Designing a small helical binder for ParE

The target is the plasmid stabilization system protein ParE from Gammaproteobacteria: MHGKHSIKFVPRLKMTKQILFTPSAEKDLILAKNFYAKVDPMLGEYCADSLMLDIERLRFFAGVHAKVFGQYRMIARTFPFSIYYQLPNENDILIVAVLDSRINPKTMAQRLG

The starting binder is a 76-residue miniprotein: MSELLKKFLRKLGEAAGISPEEAEEIFKELAEIVKKKGLRAAFQKWMKIAKKHGKDPMELVRGQFDLIAELLDEMQ

The predicted pose of the binder on its target:
Amino acid sequence: MHGKHSIKFVPRLKMTKQILFTPSAEKDLILAKNFYAKVDPMLGEYCADSLMLDIERLRFFAGVHAKVFGQYRMIARTFPFSIYYQLPNENDILIVAVLDSRINPKTMAQRLG
Amino acid sequence: MSELLKKFLRKLGEAAGISPEEAEEIFKELAEIVKKKGLRAAFQKWMKIAKKHGKDPMELVRGQFDLIAELLDEMQ
């Protein structure tokens, strides 16, 4: 007995949302890494890795954060950054900025407004 | 020595569990290195000291990255 179609029942894993970065957000991550690299190259790498781990958590927590200037704001766990993102559709998370949590309001408005 | 540098070094000594007297000598040495050679050289010396005490240098500075950022801004 042979079926014409072999259906593989691979359980459909909940599809992970796609994390996308604006060019500005990519630059922000490089700047964050380079800032701490002034102390030590390993600290710069640790900062970049830590921020990426925070961003990956958005696969579970996107949408639960408060908004600032129309952007969701997630506070990084380890380094003093705020991660700003949008949910342009149900499948995508768009990172629009990664900013030092200590920045002044004028700079924040210029980047986010 | 700036107030921020004193605060950072005090927290570092507390995290490392070294005596106040030993911590003071280490702080004087690190502060001199910062003045003469810069923050990078002082951090490298700190890593050797932490390893000598059986500590992971990154764990000892964990939670102080806001102070490190303040110090970097102060020295720019």

The site on ParE comprises helical residues between Phe35 and Tyr46, along with loop residues Asp40, Thr78, Phe79, Pro80 and Arg102. All structures and outcomes here are computed, and none has been tested in the laboratory. Each mutant is built on and compared with the template, the best design so far. Initially this is the starting binder, which has no reliable placement on ParE.

What happens when the binder receives Met47Val in helix 3 with Phe65Tyr and Ala69Leu in helix 4? The combination is predicted to destabilize the complex. Neither design docks convincingly, so no contact explains the loss, and no single change can be blamed.

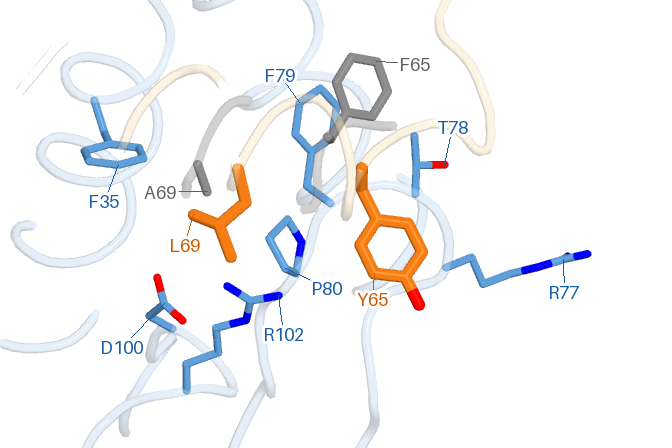
Phe65Tyr and Ala69Leu near ParE Phe35, Phe79 and Pro80, with old side chains gray, new ones orange and target residues blue. Here and below, any dashes link polar atoms that lie close in one sampled model; the description keeps to bonds found in a majority of the models.

Does His53Asn, in binder helix 3, make a difference? Predicted stability stays about the same. The smaller polar side chain finds no lasting partner on ParE, and the template is kept.

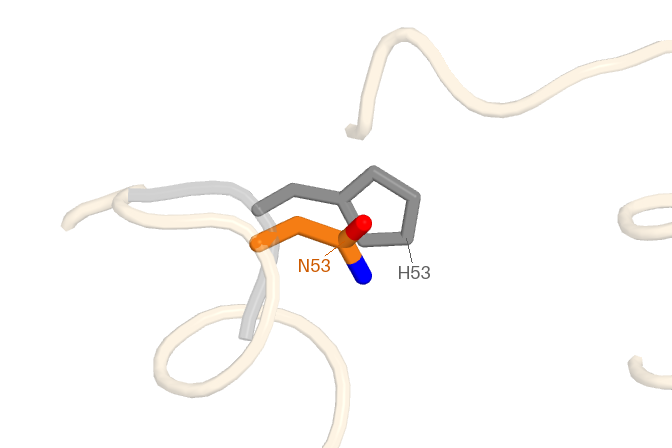
His53Asn, with no target residue close enough to draw.

How does Phe43Ile, in the same helix, fare? It is predicted to destabilize the complex. Placement remains uncertain, but isoleucine is smaller and branches near the backbone, so it may fill the ring's space poorly.

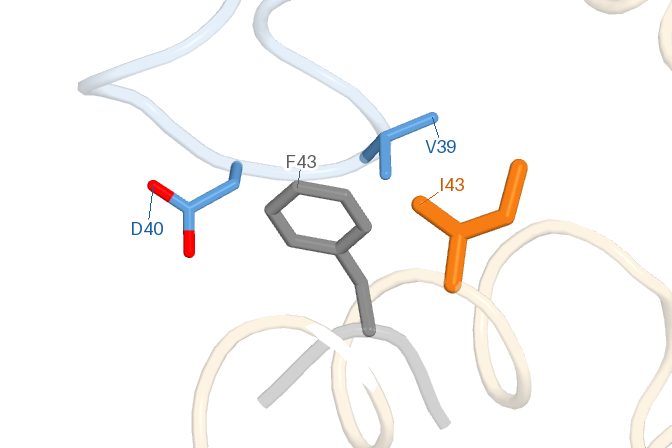
Phe43Ile beside ParE Val39 and Asp40.

What about the unbranched side chain of Phe43Met? This too is predicted to destabilize the complex, again without settled docking. Branching alone therefore seems unable to explain the losses at this position.

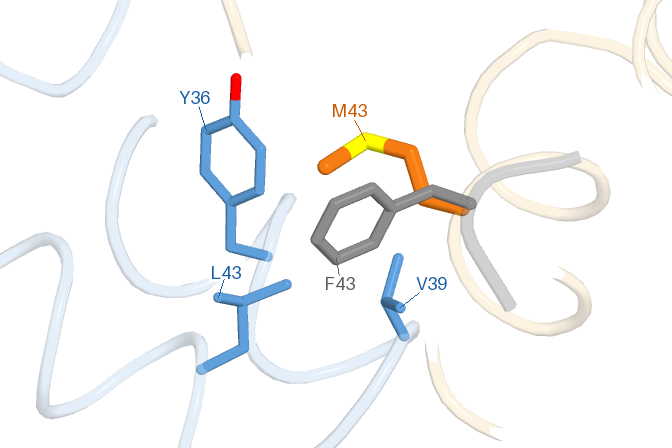
Phe43Met with ParE Tyr36, Val39 and Leu43, the old binder overlaid on the new pose.

And Phe43Tyr? The modelled complex is about as stable as before. Docking is still unresolved, but tyrosine retains the ring that isoleucine and methionine lack, suggesting a preference for an aromatic residue.

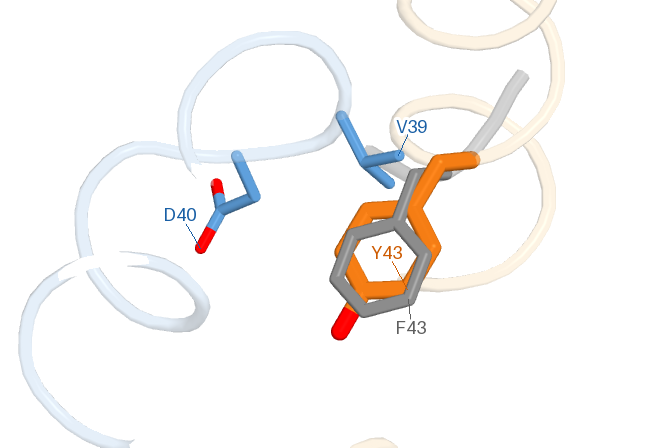
Phe43Tyr beside ParE Val39 and Asp40.

What follows from Phe43Leu together with Glu70Gln and Asp73Lys in helix 4? The prediction is a destabilized complex. The binder loses the ring and two negative charges at once, and without a trustworthy pose their effects cannot be separated.

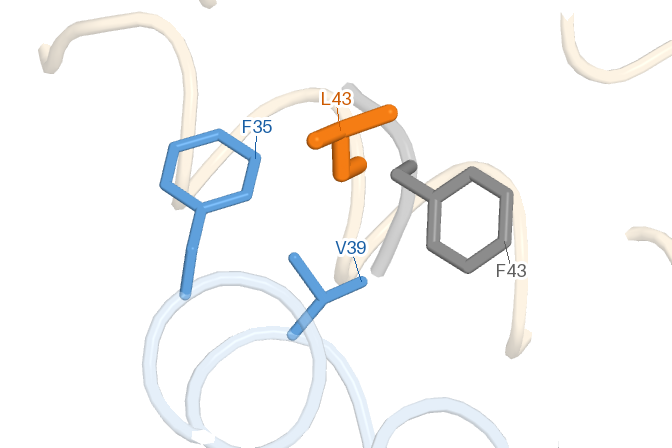
Phe43Leu with ParE Phe35 and Val39, the old binder overlaid on the new pose.

How does the complex respond to Leu72Met in binder helix 4? Its predicted stability is essentially unchanged. One medium-sized hydrophobic residue replaces another, the binder remains unplaced, and the starting sequence is still the template.

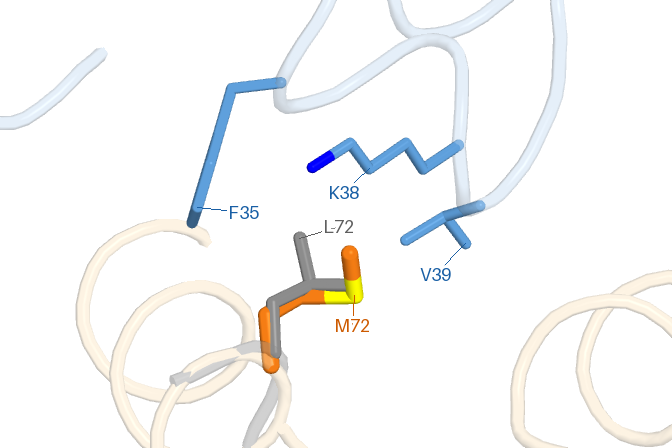
Leu72Met near ParE Phe35, Lys38 and Val39.

What does Phe65Tyr do alone? It is predicted to stabilize the complex, and this mutant becomes the template. The binder now has a defined pose, with Tyr65 nestled against ParE Tyr36, Leu43, Tyr46, Thr78 and Phe79 and its backbone hydrogen-bonded to Tyr36. A ring suits this largely hydrophobic patch, though these contacts do not show why the added hydroxyl helps. The earlier loss in a mutant containing Phe65Tyr now points to Met47Val, Ala69Leu or both.

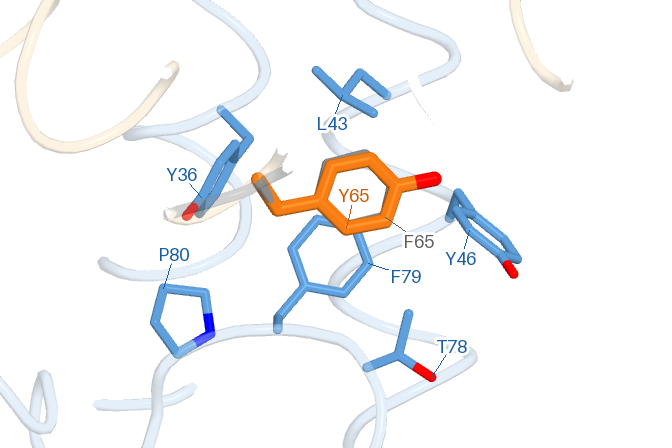
Phe65Tyr among ParE Tyr36, Leu43, Tyr46, Thr78, Phe79 and Pro80.

Where do Met47Arg, Ile68Val and Ala69Leu take this template? Together they are predicted to destabilize the complex, and the defined pose disappears. In the template, binder Met47 grazes ParE Asp40, Ile68 rests on Tyr36, and Ala69 lies against Phe35. Valine may leave a gap or leucine may crowd Phe35, but neither is tested alone.

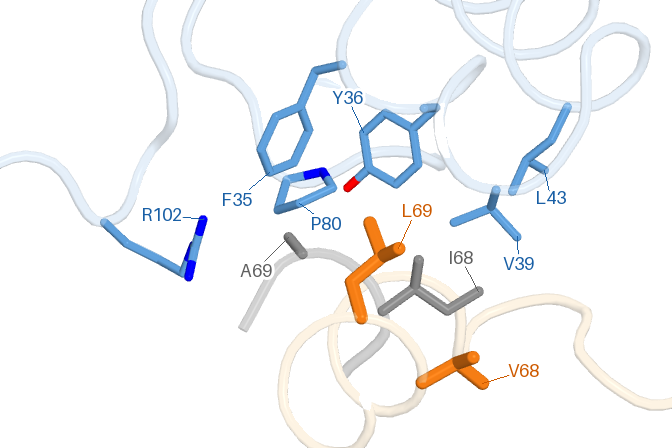
Ala69Leu and Ile68Val near ParE Phe35, Tyr36 and Val39, the mutant overlaid on the earlier pose.

What is the effect of Leu72Arg? It is predicted to destabilize the complex severely. Binder Leu72 sits against ParE Phe35, Lys38 and Val39, whereas the mutant has no dependable placement. Arginine probably fares badly because it brings a positive charge into a greasy contact beside a lysine, which the neutral methionine did not.

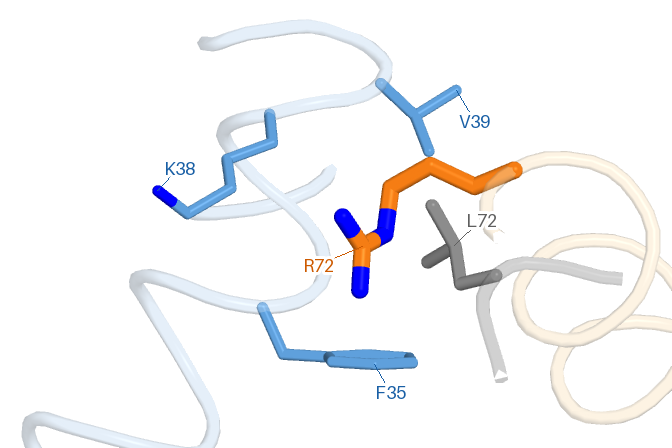
Leu72Arg beside ParE Phe35, Lys38 and Val39.

Does Ile18Glu, in a binder loop, matter? It is predicted to stabilize the complex greatly and is carried into the template. Neither side chain holds a contact with ParE, but elsewhere binder Gln44 gains a hydrogen bond to ParE Asp40, and Leu72 gains packing against Tyr36. The effect appears indirect, perhaps through the way the loop positions the helices.

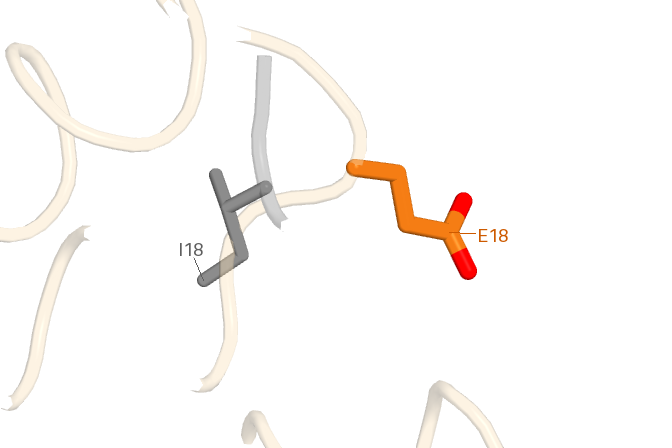
Ile18Glu, the old binder overlaid on the new pose, with no target residue close enough to draw.

How does Asp66Pro, in binder helix 4, turn out? The change is predicted to destabilize the complex. Aspartate brushes ParE Pro80, while proline keeps no regular contact. So faint a contact explains little, and proline, which lacks a backbone NH, may disturb the helix in this template.

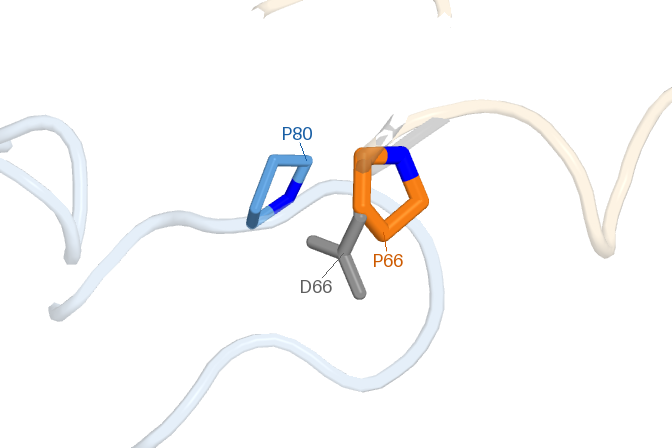
Asp66Pro near ParE Pro80.

What comes of combining Leu39Pro in helix 3 with Met58Gln and Arg62Lys in helix 4? A large destabilization is predicted, with docking no longer reliable. In the template, binder Leu39 and Met58 lightly touch ParE Val39 and Leu43, respectively, and Arg62 sits near the like charge of ParE Arg77. Lysine keeps that charge, proline may bend helix 3, and glutamine makes a hydrophobic contact polar. Any of them could contribute.

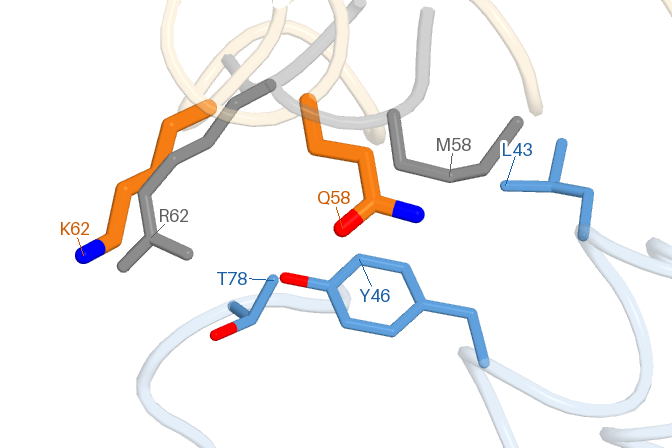
Met58Gln and Arg62Lys near ParE Leu43, Tyr46 and Thr78.

What happens with Gln44Arg, Tyr65Pro and Asp66Pro together? They are predicted to stabilize the complex, and all three enter the template. Binder Pro65 still packs against ParE Thr78 and Phe79 but gives up tyrosine's hydrogen bond and its contacts with Leu43 and Tyr46. Pro66 skims Thr78 and Pro80, and Arg44 loses glutamine's bond to Asp40. Elsewhere, binder Ile68 gains ParE Leu43, while Arg40 stops packing on Pro41 and Ala69 on Phe35.

With so much lost, the contacts do not readily explain the gain. Helix 4 may settle differently, but no single change can take the credit. Since Asp66Pro was unfavorable alone, its effect may depend on its companions.

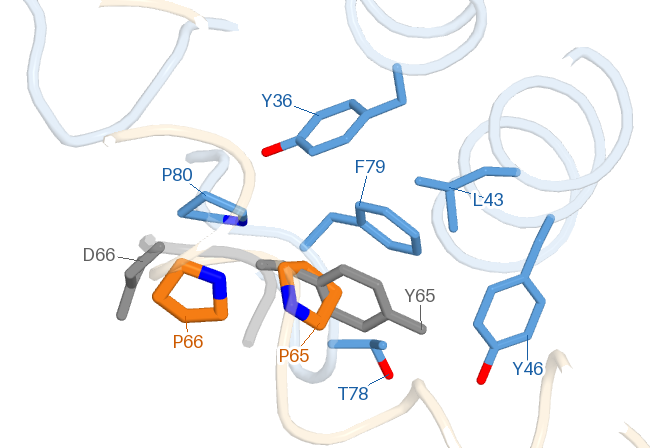
Tyr65Pro and Asp66Pro near ParE Tyr36, Leu43, Tyr46, Thr78, Phe79 and Pro80.

What does Met58Ile do to this template? It is predicted to destabilize the complex sharply. Binder Met58 now lies against ParE Met42, Leu43 and Tyr46, and the mutant loses its defined pose. Isoleucine is also hydrophobic, so methionine's reach and flexibility are probably what count.

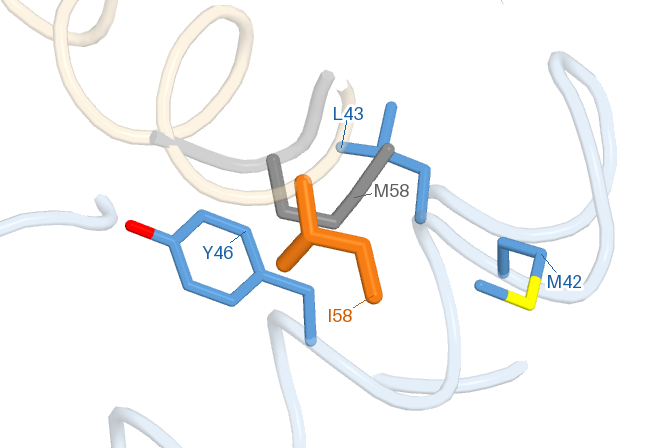
Met58Ile with ParE Met42, Leu43 and Tyr46, the mutant overlaid on the earlier pose.

How do Arg40His, Pro66Phe and Leu72Tyr fare as a group? The predicted result is a strongly destabilized complex with uncertain docking. In the template, binder Arg40 hydrogen-bonds to the backbone of ParE Ala37, Pro66 just reaches Thr78 and Pro80, and Leu72 fits against Phe35, Tyr36, Lys38 and Val39. Histidine may be too short for that bond and the other rings too bulky, though their separate effects are unknown.

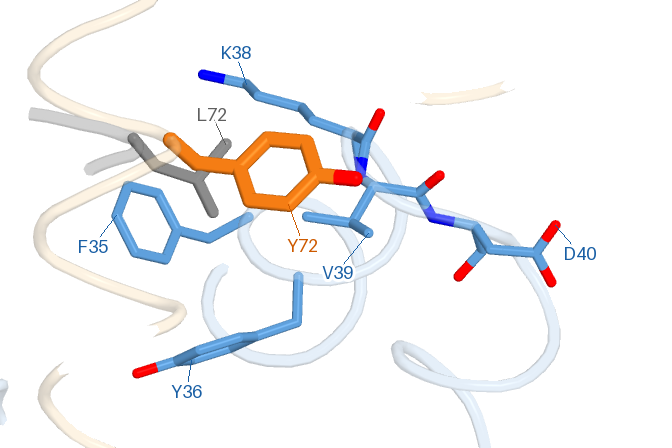
Leu72Tyr near ParE Phe35, Tyr36, Lys38, Val39 and Asp40, the mutant overlaid on the earlier pose.

What about Ala69Arg in helix 4? This is predicted to destabilize the complex greatly, leaving no credible pose. Binder Ala69 sits at the edge of contact with ParE Phe35, Tyr36, Pro80 and Arg102. Arginine likely crowds this space and repels Arg102. Both mutants containing Ala69Leu also lost ground, consistent with limited room.

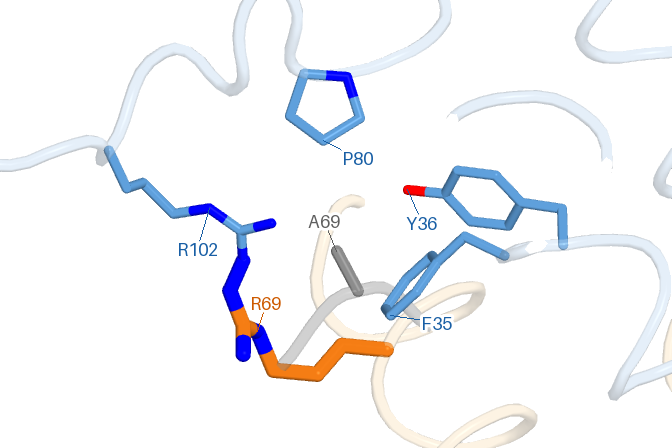
Ala69Arg among ParE Phe35, Tyr36, Pro80 and Arg102.

The best design carries Ile18Glu, Gln44Arg, Phe65Pro and Asp66Pro relative to the start, and forms a confidently modelled complex that is predicted to be far more stable: MSELLKKFLRKLGEAAGESPEEAEEIFKELAEIVKKKGLRAAFRKWMKIAKKHGKDPMELVRGQPPLIAELLDEMQ

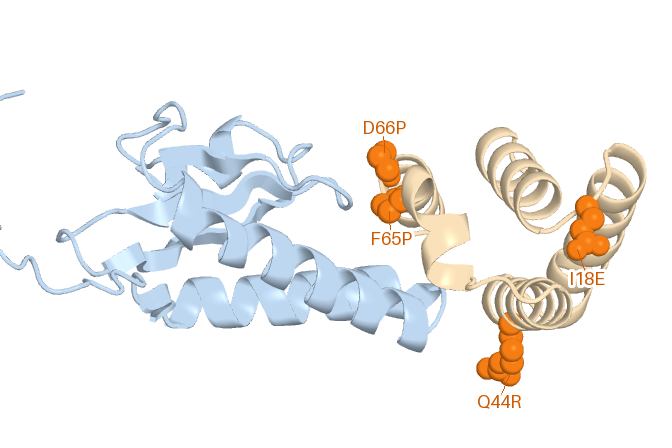
The final complex, with ParE pale blue, the binder pale orange and side chains that differ from the start as orange spheres.

For this target, the predictions favor a hydrophobic face on binder helix 4. It needs a long, flexible Met58 against ParE Met42, Leu43 and Tyr46, Ile68 against Tyr36 and Leu43, and an uncharged, medium-sized Leu72 against Phe35, Tyr36, Lys38 and Val39. Position 65 covers ParE Thr78 and Phe79, with tyrosine or, in the company of Arg44 and Pro66, proline. Binder helix 3 adds an aromatic Phe43 on ParE Val39 and Asp40, and Met47 on Met42.

Polar contacts complete the modelled interface: binder Arg40 bonds to the backbone of ParE Ala37, and the acidic Glu70 and Asp73 form salt bridges with Arg102, although none of these is tested alone. Away from the interface, glutamate is favored over isoleucine at binder position 18. The predictions argue against bulk at binder position 69, arginine at 69 or 72, isoleucine at 58, loss of the ring at 43, and proline introduced alone at 66.